A binder for this site on a lysozyme from Chromadorea faced a mixed surface: small hydrophobic patches lay among charged side chains, amides and exposed backbone, each calling for a different chemical partner. The structures and binding outcomes described here were all computational predictions, and none was measured.

Target sequence: MVKFQDSDKCLEAIAKQESGGNKNIGCVMDKGSLSCGQFQIKLPYYKDAGEPGRQPGQPVEDAWKQCANDYSCAATSVKNYFDRYQNKCPDVPPCEAMARLHNGGPNGCNKSATDVYWNGVKDKL

Starting minibinder, 91 residues: QKKEKLSKEEFKKALKAAKKEFGKAAKKDMSEEDKDVAEKNREKIYSEVEKFLYENDNFDDPKNLKQVLLNKMRKIRQELFEEKEEKEEKQ

Predicted complex (target, then binder):
Amino acid sequence: MVKFQDSDKCLEAIAKQESGGNKNIGCVMDKGSLSCGQFQIKLPYYKDAGEPGRQPGQPVEDAWKQCANDYSCAATSVKNYFDRYQNKCPDVPPCEAMARLHNGGPNGCNKSATDVYWNGVKDKL
Amino acid sequence: QKKEKLSKEEFKKALKAAKKEFGKAAKKDMSEEDKDVAEKNREKIYSEVEKFLYENDNFDDPKNLKQVLLNKMRKIRQELFEEKEEKEEKQ
């Protein structure tokens, strides 16, 4: 496992790519499901990220929305998701891996469909 | 959390600007295949992003709205590209 040091710049670029850095975006309906916060996090993503900030007894849907709409917690979720799936991105630089995984899911580093997304994030670094 | 809603004119202006940027020759980062998918599906992409905008009214910054709409158009193209590749692999 590789720890991504100095990830703040990458996280800011991903947030700009997803929402323009809009702190007040909240939850947005997209194809019958919600994406929340500056990183546009969906519920299954939050679960894969280890449900950061979820309190004992708290319904997971409430914890997800609360976390995704708070930049610090959402950024932790993005870092946790990267930590979980980075082993599927061998020899990919950390920010590129984080962006492609965020955009394309666990196999995002192996999909040419994430190329345009990554270039958009790279341009915002 | 207080939101200042954009006017209908501001939404229309942001959407028009996003369509214009999306419709230009793609940045150097799009393959010829990505450009072909975007061109052949332009009307579908625009229709879907308009539905997305119609169903969401929580935007409060026109500069951010243009970027969000543009990103949404690119995501729709990305999904269409993935569908095409999946079908070609299945043969």

Each round was built on, and compared with, the best design so far, called the template. Residues belong to the binder unless identified as the target's.

Round 1 swapped Q to M at position 67 and R to F at position 77, in helix 3, where they touched target G20 and V116, respectively. Predicted affinity rose, and the variant became the template. M67 reached target K124 as well as G20, while F77 stayed against target V116. Nonpolar side chains probably suited these spots, though neither swap was tested alone.

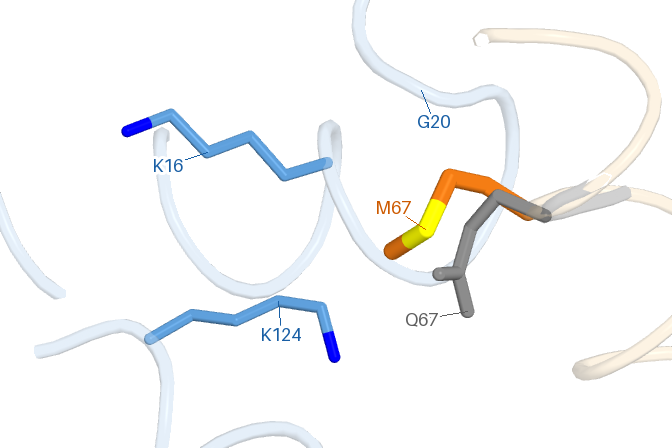
Q to M at position 67, with the old side chain gray, the new one orange, and target K16, G20 and K124 blue. The close-ups each come from a single predicted structure, whose polar contacts are dashed; a bond that most other predictions lack is treated as absent in the text.

Round 2 tried N to I at position 71 and R to I at position 74, replacing helix 3 residues hydrogen-bonded to target E18 and Q17, respectively. The variant scored below the template. I71 lay against target Q17 and Y117, and I74 against target V116. This packing apparently did not repay the lost hydrogen bonds.

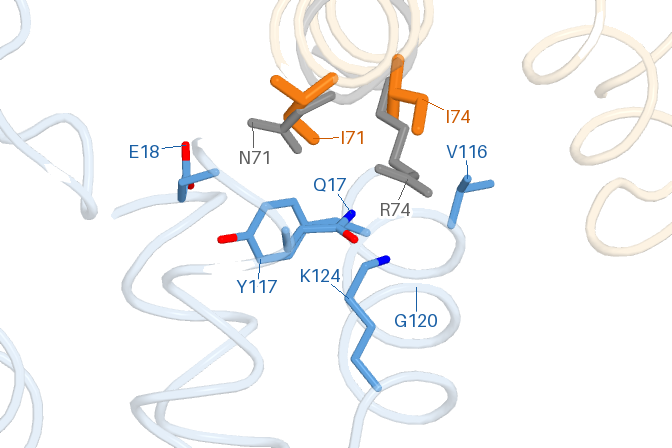
N to I at position 71 and R to I at position 74, near target Q17, E18, V116 and Y117.

Round 3 combined Q to H at position 78 with E to L at position 85. Farther along helix 3, Q78 had hydrogen-bonded to target N103, and E85 to target S112. The modelled interface deteriorated sharply. The binder could not be placed reliably, leaving no new contacts to interpret.

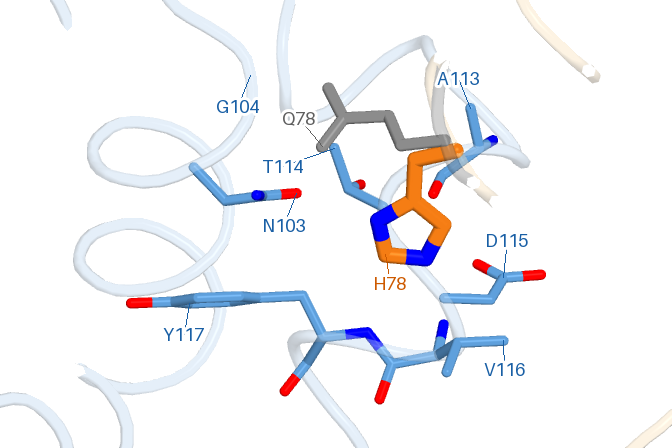
Q to H at position 78, overlaid on the template's pose near target N103 and A113.

Round 4 swapped D to Y at position 29 in helix 1, where the aspartate touched target N119 and sat near the similarly charged target D123. Predicted affinity fell. Y29 kept the former contact and hydrogen-bonded to the latter residue, so local contacts did not explain the result. Elsewhere, N58 and D60 lost hydrogen bonds.

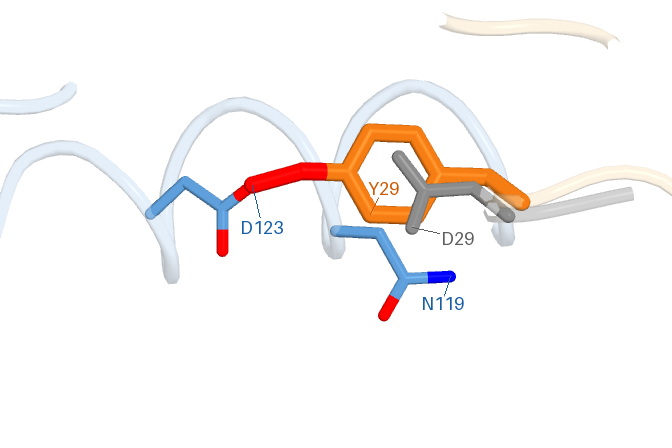
D to Y at position 29, beside target N119 and D123.

Round 5 changed D to M at position 34 in helix 2, whose carboxylate lay close to target D115. This variant was predicted to bind far more tightly and became the template. M34 rested against target S112 and D115, probably replacing charge repulsion with useful packing.

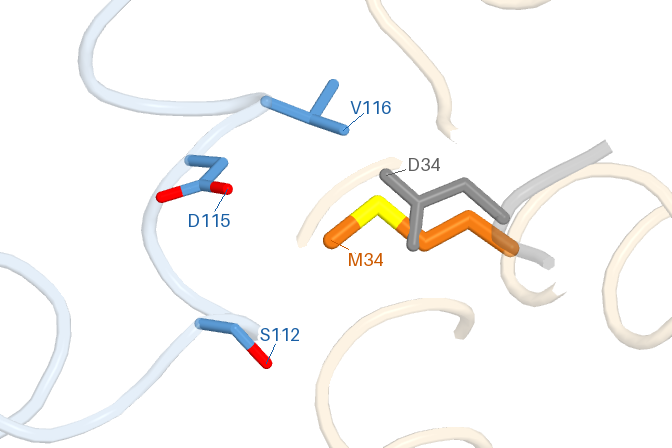
D to M at position 34, beside target S112, D115 and V116.

Round 6 paired N to I at position 64 with V to S at position 68, in helix 3. N64 had touched target G20 and N22, and V68 target S19. The pair scored far below the template. I64 shifted toward target N24 and I25, while S68 only grazed target I25 and V28. Losing the original fit along this edge may have been costly.

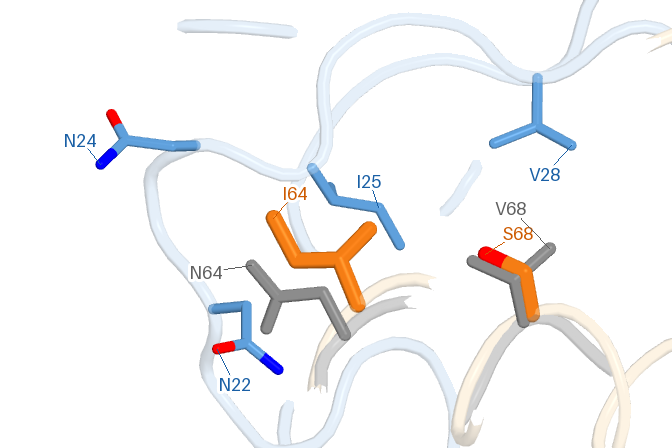
N to I at position 64 and V to S at position 68, near target N22, N24, I25 and V28, with the old binder overlaid on the new pose.

Round 7 swapped M to Y at position 67 and R to I at position 74. M67 had touched target G20, while R74 contacted target Q17 and V116 and lay near the positive target K124. The modelled interface improved, and both swaps entered the template. Y67 spanned target K16, G20 and K124, and I74 nestled against target V116 and Y117. Broader packing and less repulsion could both have contributed.

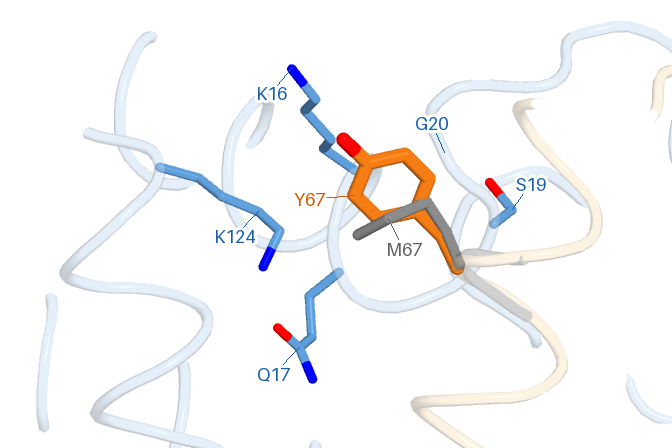
M to Y at position 67, near target K16, G20 and K124.

Round 8 tested N to E at position 56 and N to R at position 71. N56, in a loop, had hydrogen-bonded to the backbone of target M29, and N71 to target Q17 and E18. Predicted affinity fell steeply. E56 held no lasting contact, although R71 formed salt bridges with target E18 and D30. The new charge pairs seemingly could not replace what the neutral amides supplied.

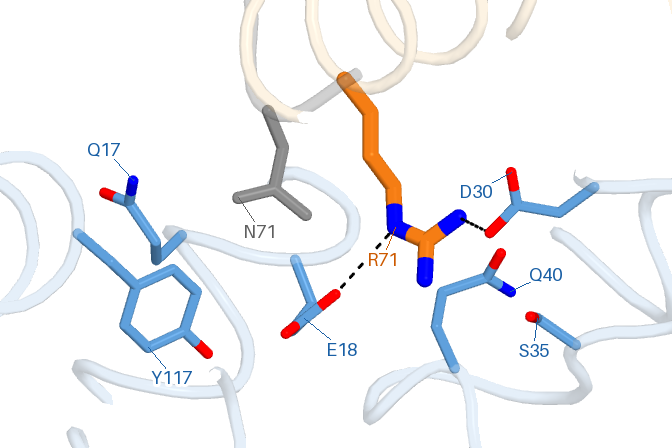
N to R at position 71, near target Q17, E18, D30 and Q40.

Round 9 made the swaps Y to E at position 67 and F to R at position 81. Y67 had covered target K16, G20 and K124, and F81, in helix 3, target A113. The result was predicted to bind much more weakly. E67 formed a salt bridge with target K124 and R81 a hydrogen bond with target S112, but M34 lost its contacts. Reduced packing plausibly outweighed the polar gains.

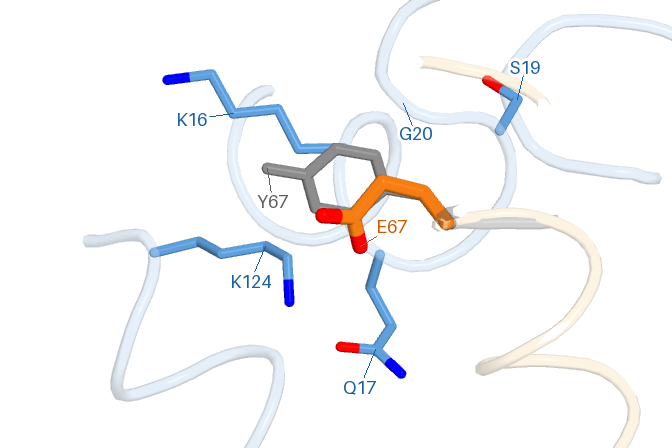
Y to E at position 67, near target K16, G20 and K124.

Round 10 tried E to L at position 85 alone, where the glutamate now only brushed target S112. Predicted affinity held about level, and the template was kept. L85 made the same marginal contact. Although the template had changed since round 3, this pointed to the swap at position 78 as the likelier cause of that decline.

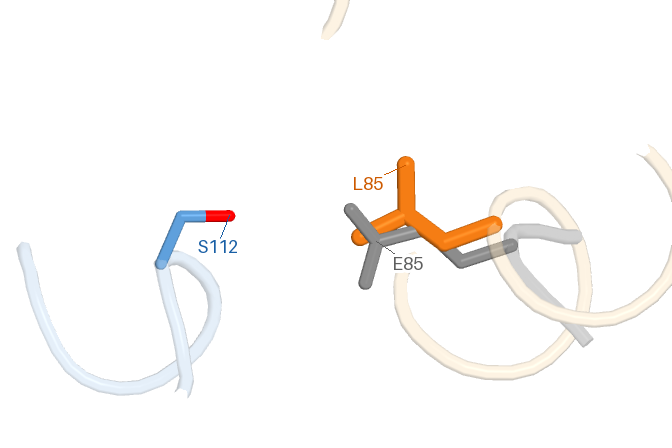
E to L at position 85, beside target S112.

Round 11 combined D to G at position 29 with V to H at position 68, whose old side chains touched target N119 and S19, respectively. The modelled interface deteriorated greatly. G29 scarcely reached the target, and H68 met target I25 and V28 instead of S19. Glycine may have loosened helix 1, or histidine may have fitted poorly in valine's place.

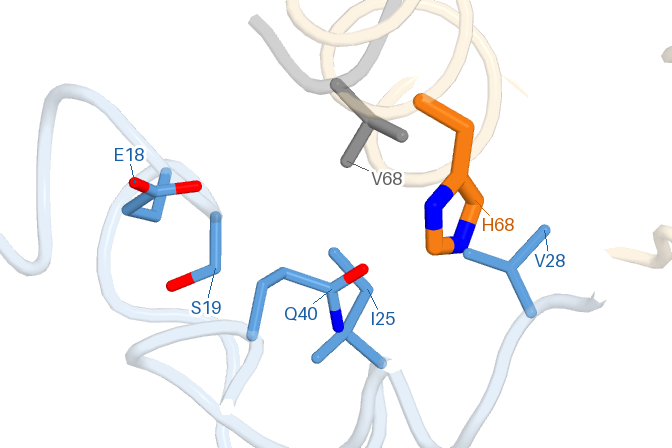
V to H at position 68, near target S19, I25 and V28.

Round 12 swapped K to R at position 28 and I to V at position 74. K28, in helix 1, had formed a salt bridge with target D123, and I74 touched target V116 and Y117. The variant scored about level with the template and was not adopted. Both replacements kept those contacts, suggesting some latitude in size.

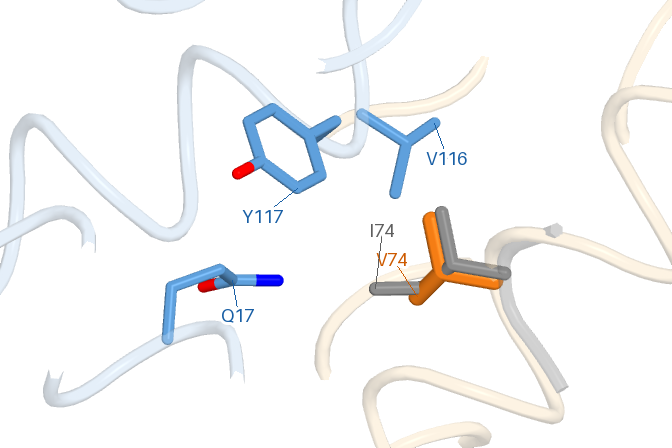
I to V at position 74, near target Q17, V116 and Y117.

Round 13 changed E to D at position 79 and F to Y at position 81. In helix 3, E79 had paired with target K31, and F81 leaned on target A113. The modelled interface was essentially unchanged, so the template stood. Salt bridge and packing both persisted, presumably because an acid and an aromatic ring remained.

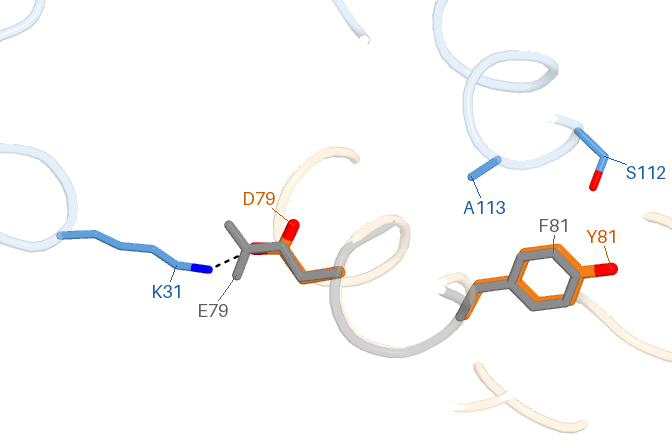
E to D at position 79 and F to Y at position 81, near target K31, S112 and A113.

Round 14 tested N to E at position 71 and I to Y at position 74. N71 had hydrogen-bonded to target Q17 and E18, while I74 met target V116 and Y117. Predicted affinity fell sharply. No dependable binding arrangement emerged, so repulsion from target E18 and crowding by the tyrosine remained conjectures.

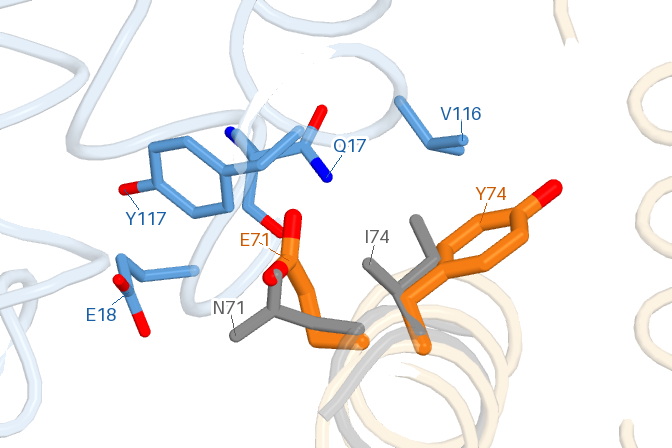
N to E at position 71 and I to Y at position 74, overlaid on the template's pose near target Q17, E18, V116 and Y117.

Round 15 paired A to G at position 25 with N to Y at position 56. A25, in helix 1, had skimmed target V116, and N56 engaged target V28 and M29. This design scored far below the template. G25 had no stable contact, and Y56 retained only target V28. The missing hydrogen bond to the target backbone, a more flexible helix, or both could have been responsible.

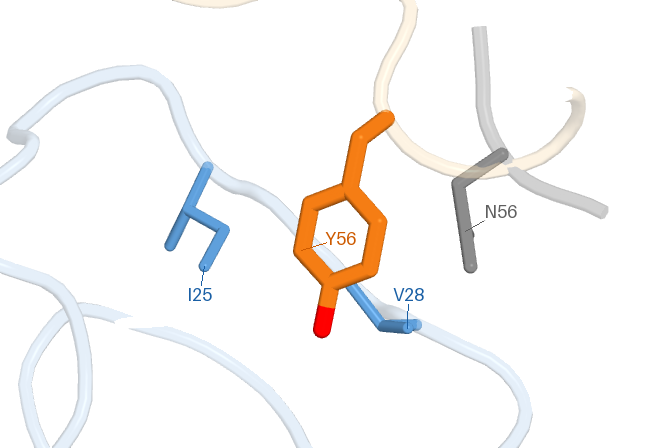
N to Y at position 56, near target I25 and V28, with the old binder overlaid on the new pose.

Round 16 swapped M to L at position 34 and K to M at position 72. M34 had touched target S112 and D115, and K72, in helix 3, formed a salt bridge with target D30. The variant was predicted to bind far more weakly. The binder shifted, with L34 keeping its partners and adding target A113, while M72 hardly reached target D30. The broken salt bridge was a plausible cause, though not an isolated one.

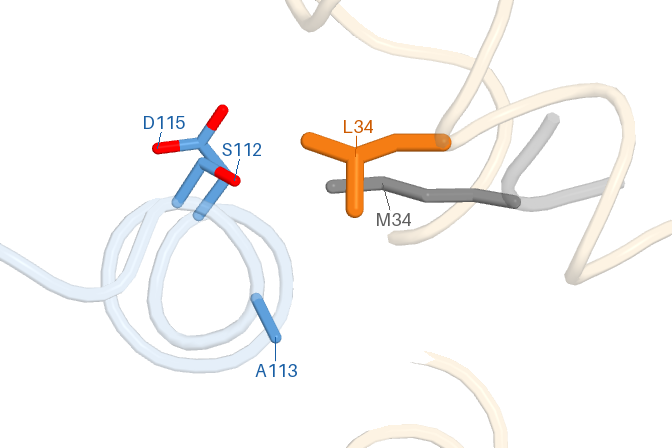
M to L at position 34, beside target S112, A113 and D115.

Round 17 combined N to A at position 64 with N to R at position 71. N64 had contacted target G20 and N22, and N71 target Q17 and E18. The modelled interface deteriorated severely. A64 touched target N22 and I25, while R71 formed a salt bridge with target E18 but left Q17. As in round 8, arginine may have been too long, but again a second swap clouded the cause.

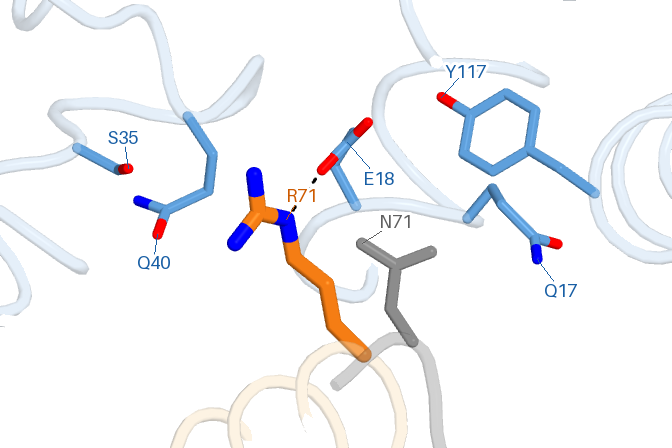
N to R at position 71, near target Q17, E18 and Q40.

The best design overall was the template from round 7, which scored far above the start. Its net swaps were D to M at position 34, Q to Y at position 67, R to I at position 74 and R to F at position 77.

Final sequence: QKKEKLSKEEFKKALKAAKKEFGKAAKKDMSEEMKDVAEKNREKIYSEVEKFLYENDNFDDPKNLKYVLLNKMIKIFQELFEEKEEKEEKQ

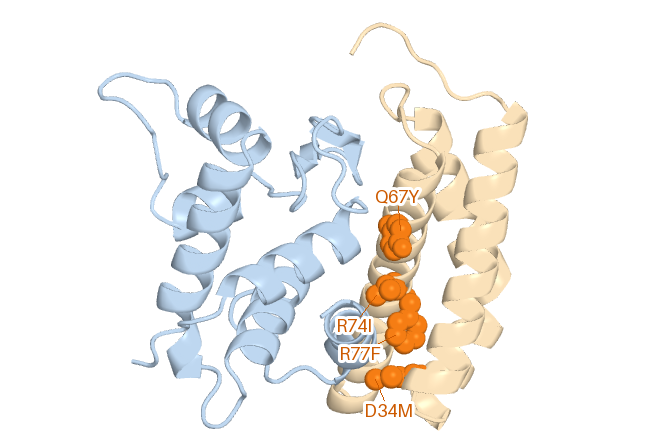
The whole final complex, with the target pale blue, the binder pale orange and side chains that differ from the start as orange spheres.

The predictions favored uncharged packing where like charges had faced each other, most clearly methionine at position 34 beside target D115. On the evidence of paired swaps, they also favored tyrosine at 67, isoleucine or valine at 74 against target V116 and Y117, and aromatic rings at 77 and 81, although F77 made no clear contact in the final model. Position 85 tolerated either glutamate or leucine.

The favored designs kept neutral amides at 56, 64, 71 and 78, facing target M29, N22, Q17 and N103, respectively, and valine at 68 against target S19. They also kept positive side chains at 28 and 72, opposite target D123 and D30, and an acid at 79, opposite target K31. The predictions argued against tyrosine at 29 and, less separably, against glycines in helix 1, charges in place of the rings at 67 and 81, and trading a well-placed amide for bulk or a new salt bridge.